# Fitting a nanobody to the helices and loops of MJ0742

How do you bind a surface where greasy side chains sit right beside charges and exposed backbone? Cover the grease, and you risk stripping water from a polar neighbour. That was the problem posed by this site on MJ0742, an uncharacterized protein from *Methanocaldococcus jannaschii*. Every structure and binding effect here was predicted, and none was measured.

Here is the target: MKNEVFFGEGMKVVKEKYPDLYDIIVKLNDTVFTGKTLDYKTQKLIAIGIVASRCDEVAIEKQMKSAMKELGITKEEIADVLRVVLLTSGMPAFTKAMKILEKL

And the starting nanobody: EVQLVESGGGLVQPGGSLRLSCAASGFTSSGGLLGWFRQAPGQEREFVAWIDWRGGSTYYSDSAKGRFTISRDNAKNTVYLQMNSLKPEDTGVYFCAKLHGFFLFGDPIYSWGQGTQVTVSS

Predicted complex (target, then binder):
């Protein structure tokens, strides 16, 4: 149990029913997060911008929480990302993401 | 598949030091992060430190900064956590972890070791 990989509910199904696809997905993640010049922290900030622009409140909260707890990313750094989201994706995306950030 | 085996835990007095080791195997890609979490009795697992697999970037929790140093030996595929100035609040099970990354919906993909007990007490 403690050796299990944590995933969302959908990925548990993929691991059980399509283990070959699951293995490819894990290797893809390993490859993507071996950035040639950008570190994992920078890629995480990009991901926050992407999920905020999609207004996916669950993903926004998960990405912000892990960024703050595990990478030392500050609320101020996340707010700088959200300034770009405001410009590029509009007020609803910005407002939803800022509300989530304030509660963290 | 991915296997992580911790060692180096034990009982130590406050102010003491321990060095944890994590032997990693079973992954073919070098991506993501390797590091350590800990879990005190009755508490949730808490982040301690990450190192990128190439050794360039390190990340520490606030409680670990200045006291703990994470490092790795790529030839041995092993990650170390040097813990100095240990305090009773550092007591817990220390888990080696590999962060493979995350999906767009925010769920991280971890592989975990079995854990090694660290006890800091008089």
């Amino acid at each position: 149990m403690k050796n299990e990989v944590f995933f969302g509910e959908g990925m548990k199904v993929v691991k059980e029913k399509y283990p070959d696809l699951y293995d490819i997905i894990v290797k893809l993640n390993d490859t993507v997060f071996t950035g040639k010049t950008l570190d994992y922290k920078t890629q995480k900030l990009i991901a926050i911008g992407i999920v905020a622009s999609r207004c996916d409140e669950v993903a926004i909260e998960k990405q912000m929480k892990s960024a703050m707890k595990e990478l030392g990313i500050t609320k101020e750094e996340i707010a700088d990302v959200l300034r770009v989201v405001l410009l590029t994706s509009g007020m609803p995306a910005f407002t939803k993401a800022m509300k989530i950030l304030e509660k963290l | 598949e991915v296997q992580l085996v911790e060692s180096g835990g034990g009982l130590v007095q406050p102010g003491g030091s321990l060095r944890l080791s994590c032997a990693a195997s079973g992954f073919t890609s070098s991506g993501g992060l390797l590091g350590w979490f800990r879990q005190a009795p009755g508490q949730e697992r808490e982040f301690v430190a990450w190192i990128d697999w190439r050794g360039g970037s390190t990340y520490y929790s606030d409680s670990a900064k200045g006291r703990f140093t994470i490092s790795r030996d790529n030839a041995k595929n092993t990650v170390y956590l040097q813990m100095n100035s240990l305090k009773p609040e550092d007591t817990g099970v220390y888990f080696c972890a590999k962060l493979h990354g995350f999906f767009l919906f925010g769920d991280p993909i971890y592989s975990w070791g079995q854990g090694t007990q660290v006890t800091v007490s008089s």

Numbering runs sequentially along each chain, without an antibody scheme. Each trial mutated the running best binder, initially this starting design.

## The CDR2 and CDR3 loops

Trial 1 paired S57T in CDR2 with L104K in CDR3. Binder S57 had grazed target D39, while L104 rested against target I50 and V51. The binder with S57T+L104K was a weaker predicted hit than the running best. No reliable pose emerged, so I can only suggest that lysine's charge suited that hydrophobic patch poorly.

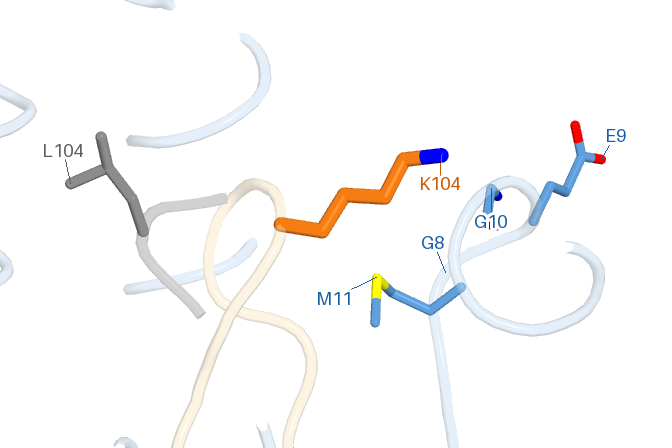
L104K near target G8, E9, G10 and M11, with the old binder laid onto the new pose, the old side chain gray, the new one orange and target residues blue. Each close-up shows one of several predicted models, with close polar atoms joined by dashes; some don't hold up in repeat predictions, and the text doesn't count them.

Trial 2 was G55R+F103L. Binder G55 had no lasting partner, and F103 touched target M11 and I25, its backbone hydrogen-bonding to Q63. What the pair did, basically, was boost predicted binding, and both mutations were carried forward. The arginine lay against target D39 and hydrogen-bonded to the backbone of T34, G35 and L38, while the leucine kept M11 and Q63. Arginine's long reach and hydrogen-bond donors plausibly outweighed some lost CDR1 contacts, though neither mutation was tested alone.

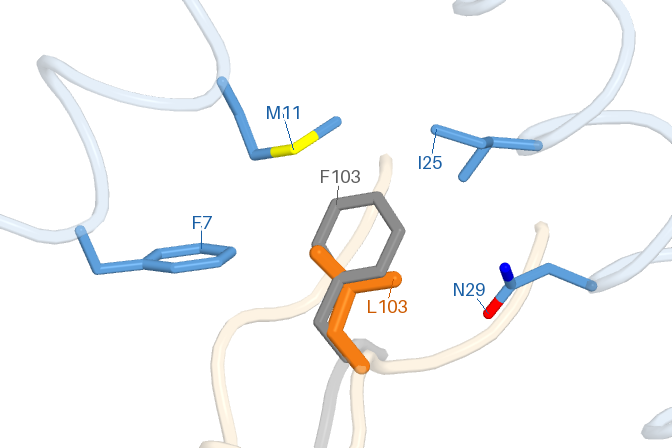
F103L with target F7, M11, I25 and N29.

Trial 3 brought F102D+Y110N. Binder F102 had nestled among target F33, Y40, K44, A47 and Q63, its backbone bonded to N29, and Y110 had hydrogen-bonded to target E70. This variant's binding was assessed as far weaker, in the prediction, than the running best's. It could not be placed with confidence. My suspicion falls on putting a carboxylate where a ring had been sheltered.

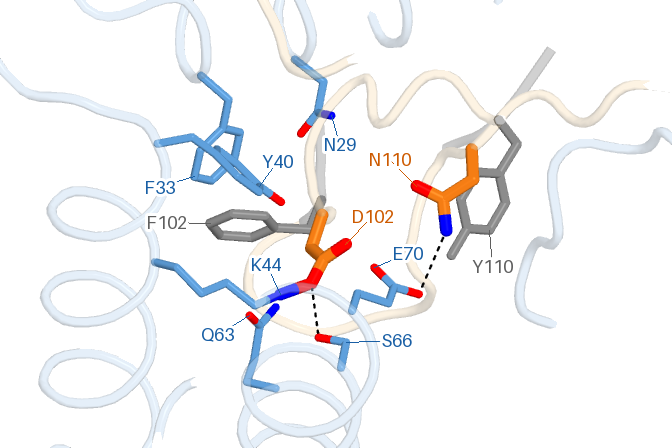
F102D+Y110N with target N29, F33, Y40, K44, Q63, S66 and E70.

Trial 4 combined S30Y+F102I+F105L. Binder S30 had brushed target T34, F102 occupied its pocket, and F105 leaned on target F7. Here was the takeaway: predicted binding deteriorated. The tyrosine met target D30 and the leucine kept F7, but the isoleucine lost Y40, A47 and Q63. A smaller, branched side chain probably could not fill the ring's space.

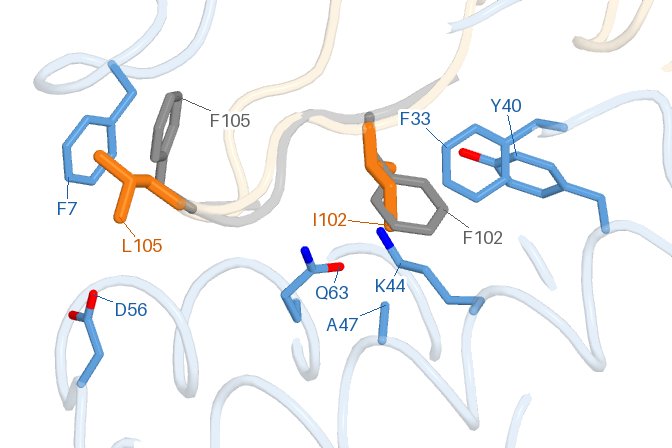
F102I+F105L with target F7, F33, Y40, K44, A47, D56 and Q63.

## The target loop facing CDR2

Trial 5 was D52E+R54N. Binder D52 had lacked a regular contact, while binder R54 hydrogen-bonded to the backbone of target G35. Engineered into the running best, these mutations loosened modelled binding. The glutamate pressed against target D39, and the asparagine only skimmed T34. Repulsion between acids, the lost hydrogen bond, or both may have contributed in this setting.

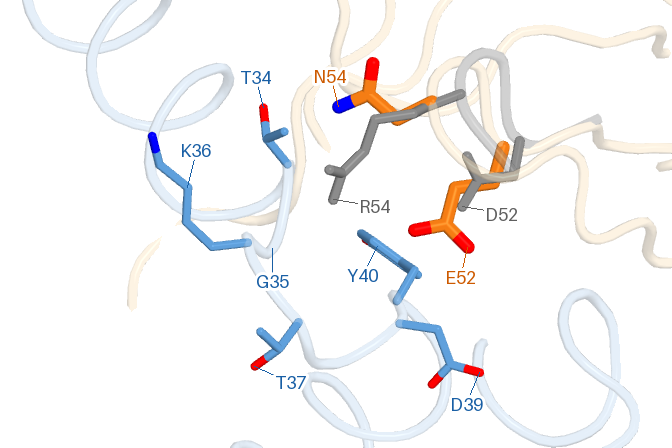
D52E+R54N with target T34, G35, K36, T37, D39 and Y40.

In trial 6, S30N+R55T replaced the serine near target T34 and the arginine bonded along the target loop. This binder was probably a weaker predicted hit than the running best. The asparagine still just grazed target T34, and the threonine scarcely reached D39. Threonine was presumably too short to make arginine's bonds to the backbone.

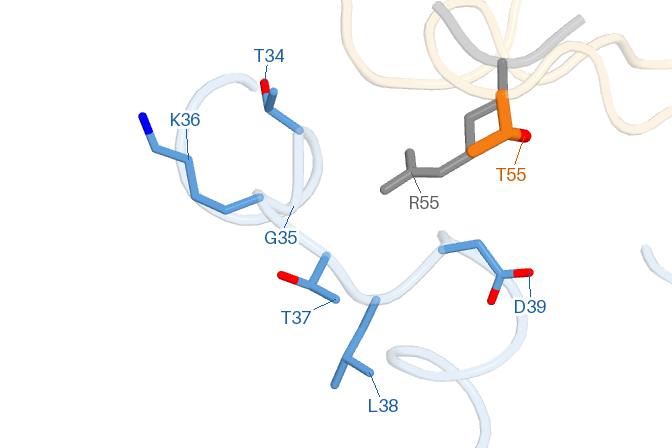
R55T with target T34, G35, K36, T37, L38 and D39.

## Along CDR3

Trial 7 was R54N+L99P+L103F. Binder R54 had bonded to target G35, L99 lay on target Y40, and L103 contacted target M11 and Q63. What these mutations did was reduce computed binding. The phenylalanine touched target F7, M11 and I25, but the asparagine and proline made only glancing contact, and binder K98 lost its salt bridge to target D30. Proline may have distorted the neighbouring backbone.

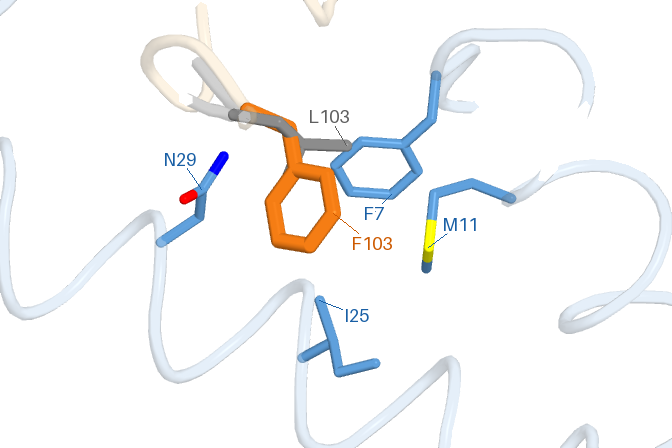
L103F with target F7, M11, I25 and N29.

Trial 8, L99I+F105Y, changed residues resting on target Y40 and F7, respectively. When this variant was assessed, its predicted binding was weaker than the running best's. The isoleucine kept target Y40, and the tyrosine hydrogen-bonded to target R54 and D56. Meanwhile, binder W50 traded its hold on the target E70 side chain for a backbone bond, and R55 lost target T34. Those losses perhaps outweighed the gains.

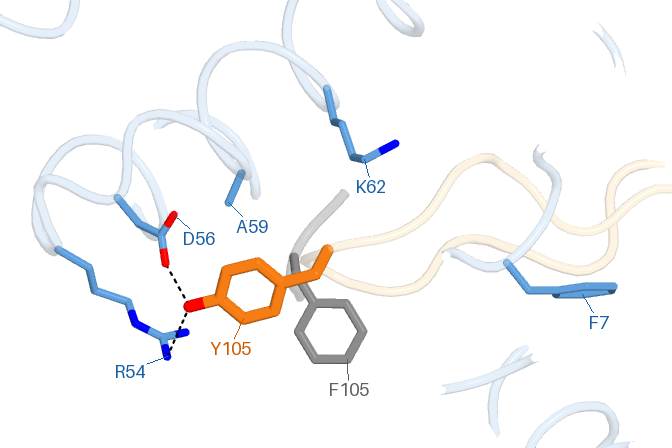
F105Y with target F7, R54, D56, A59 and K62.

Trial 9 joined D52E+L99N+F105D. Binder D52 had no consistent partner, while L99 and F105 lay on target Y40 and F7. The takeaway: predicted binding improved, and all three were carried forward. The glutamate touched target D39 and Y40, this time bonding to Y40's backbone. The asparagine merely brushed target Y40 and E70, and the aspartate A59 and K62. An acid might suit that lysine's neighbourhood, but such light contacts did not really explain the gain.

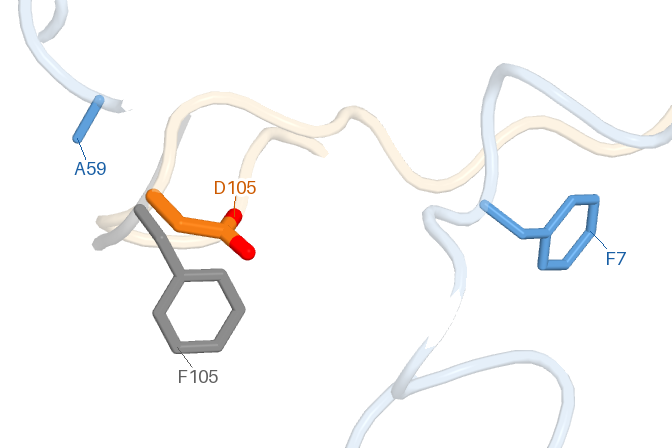
F105D with target F7 and A59.

Trial 10 was E52D+L104A. Binder E52 had contacted target D39 and Y40, and L104 sat against target I50, V51 and R54, its backbone bonded to Q63. Built into the running best, the pair slightly tightened predicted binding and was kept, restoring the original D52. The aspartate only grazed target D39, and the alanine V51, R54, A59 and Q63. Less bulk may have eased the fit, although the contacts offered no clear reason.

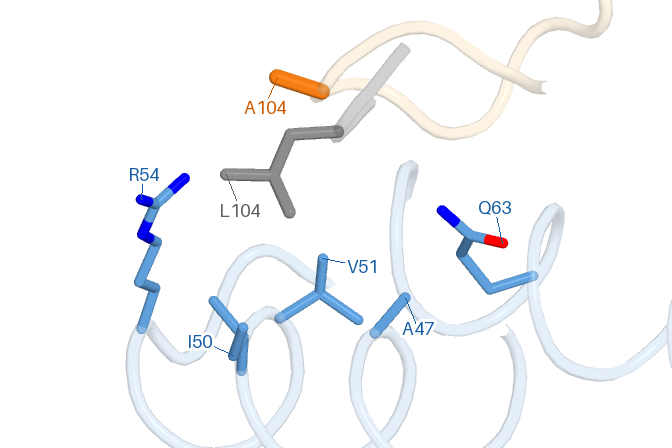
L104A with target A47, I50, V51, R54 and Q63.

## The flanks and the target's N-terminal segment

Trial 11 brought G31N+D105F+P108W. All three binder residues had made faint contacts: G31 with target T34, D105 with A59 and K62, and P108 with F6 and F7. The resulting binder was a weaker predicted hit than the running best. The asparagine bonded to the backbone of target D30 and T31, while the phenylalanine found little to hold. The tryptophan engaged target F7, Y40, K44, K62 and S66, and binder D107 lost its packing against K62. Possibly the big ring competed with an existing interaction.

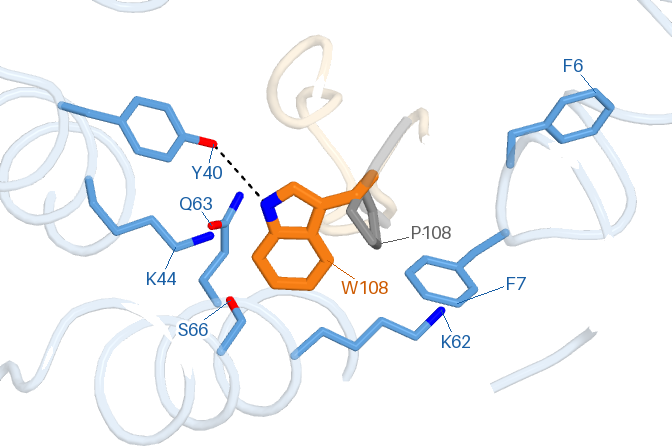
P108W with target F6, F7, Y40, K44, K62, Q63 and S66.

Trial 12 was R55F+A104I. Binder R55 had bonded to target T34, G35 and L38, and A104 sat loosely near target V51. Basically, the pair reduced modelled binding. The phenylalanine lay on target T37, L38 and D39, the isoleucine reached I50 and V51, and binder K98 lost its salt bridge. The added packing likely could not replace those polar bonds.

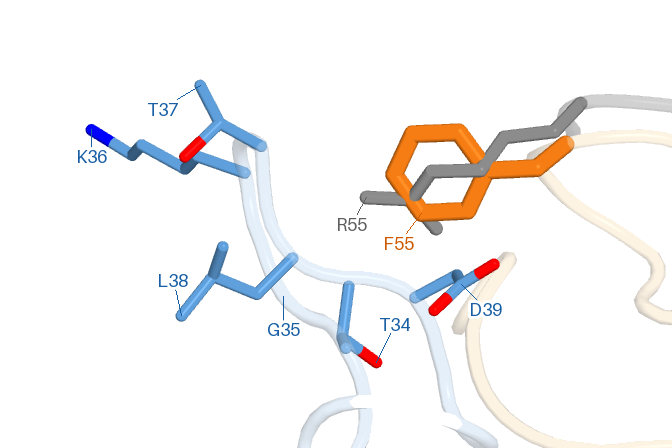
R55F with target T34, G35, K36, T37, L38 and D39.

Trial 13 paired N99V+G106E. Binder N99 had skimmed target Y40 and E70, and G106 target K62 and Q63. Here the takeaway was that computed binding deteriorated. The valine settled on target Y40 and the glutamate bonded to G8 and Q63, while binder H100 lost its backbone bond to target N29. Giving up glycine's flexibility may have strained the loop.

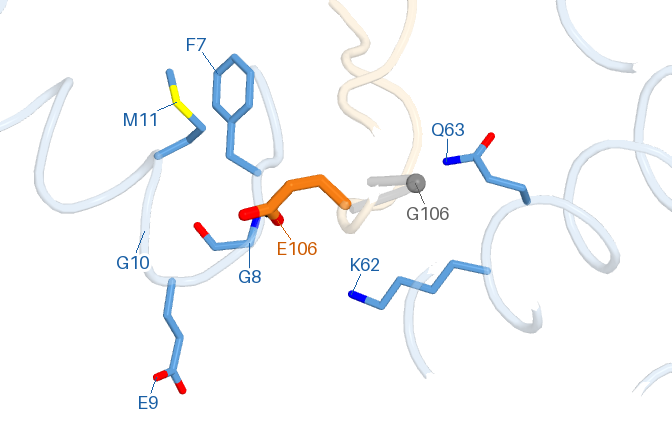
G106E with target F7, G8, E9, G10, M11, K62 and Q63.

Trial 14 was R54N+Y110L. Binder R54 had hydrogen-bonded to the backbone of target G35 and K36, and Y110 to target E70. Engineered into the running best, the pair roughly preserved predicted binding and was not adopted. The asparagine bonded to target T34's backbone, and the leucine lay on target F6, also pairing with it backbone to backbone. New contacts apparently balanced the old.

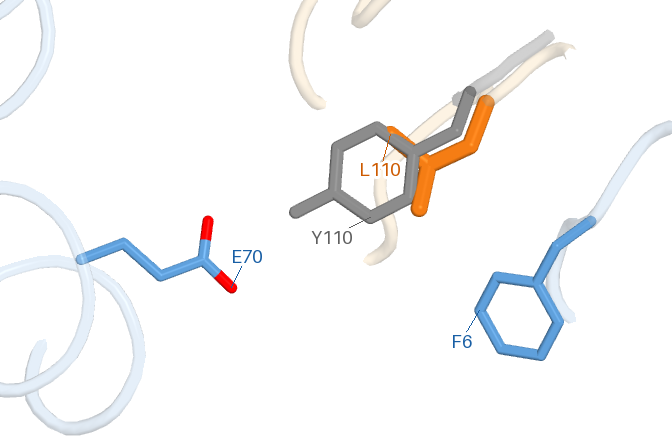
Y110L with target F6 and E70.

## The whole interface

The overall best came from trial 10 and carried G55R+L99N+F103L+L104A+F105D. Its predicted binding was far better than the starting design's, with moderate confidence in the modelled interface.

Here is its sequence: EVQLVESGGGLVQPGGSLRLSCAASGFTSSGGLLGWFRQAPGQEREFVAWIDWRRGSTYYSDSAKGRFTISRDNAKNTVYLQMNSLKPEDTGVYFCAKNHGFLADGDPIYSWGQGTQVTVSS

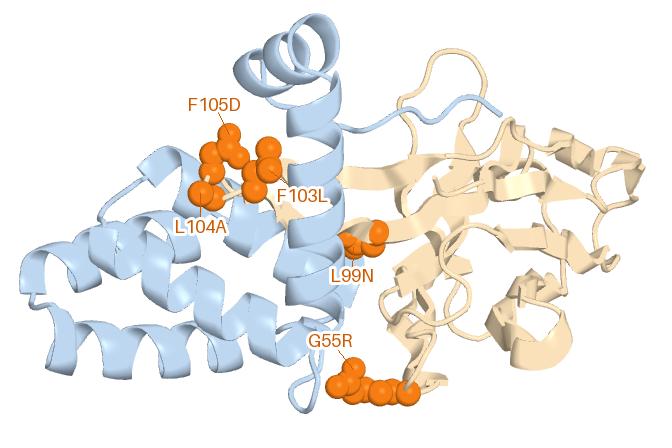
The whole final complex, with the target pale blue, the binder pale orange and side chains that differ from the start as orange spheres.

So what did this target want? The predictions favored an aromatic ring at binder position 102, among target F33, Y40 and K44, and a long hydrogen-bond donor, arginine, at binder 55 against the target loop's backbone. Around them, binder K98 and H100 held target D30, binder D107 paired with target K62, and binder F47, W50 and Y110 met target E70. Binder 54 and 110 looked more negotiable, at least when changed together.

Elsewhere in CDR3, the predictions favored modest side chains: leucine at 103 against target M11, alanine at 104, and polar asparagine and aspartate at 99 and 105. Because mutations always came in groups, each preference remains an inference. The disfavored designs replaced F102 or R55, returned hydrophobic residues to 99 or 105, put lysine or isoleucine at 104, or added bulk at 106 or 108. Extra contacts often failed to improve predicted binding when established ones were lost along the way.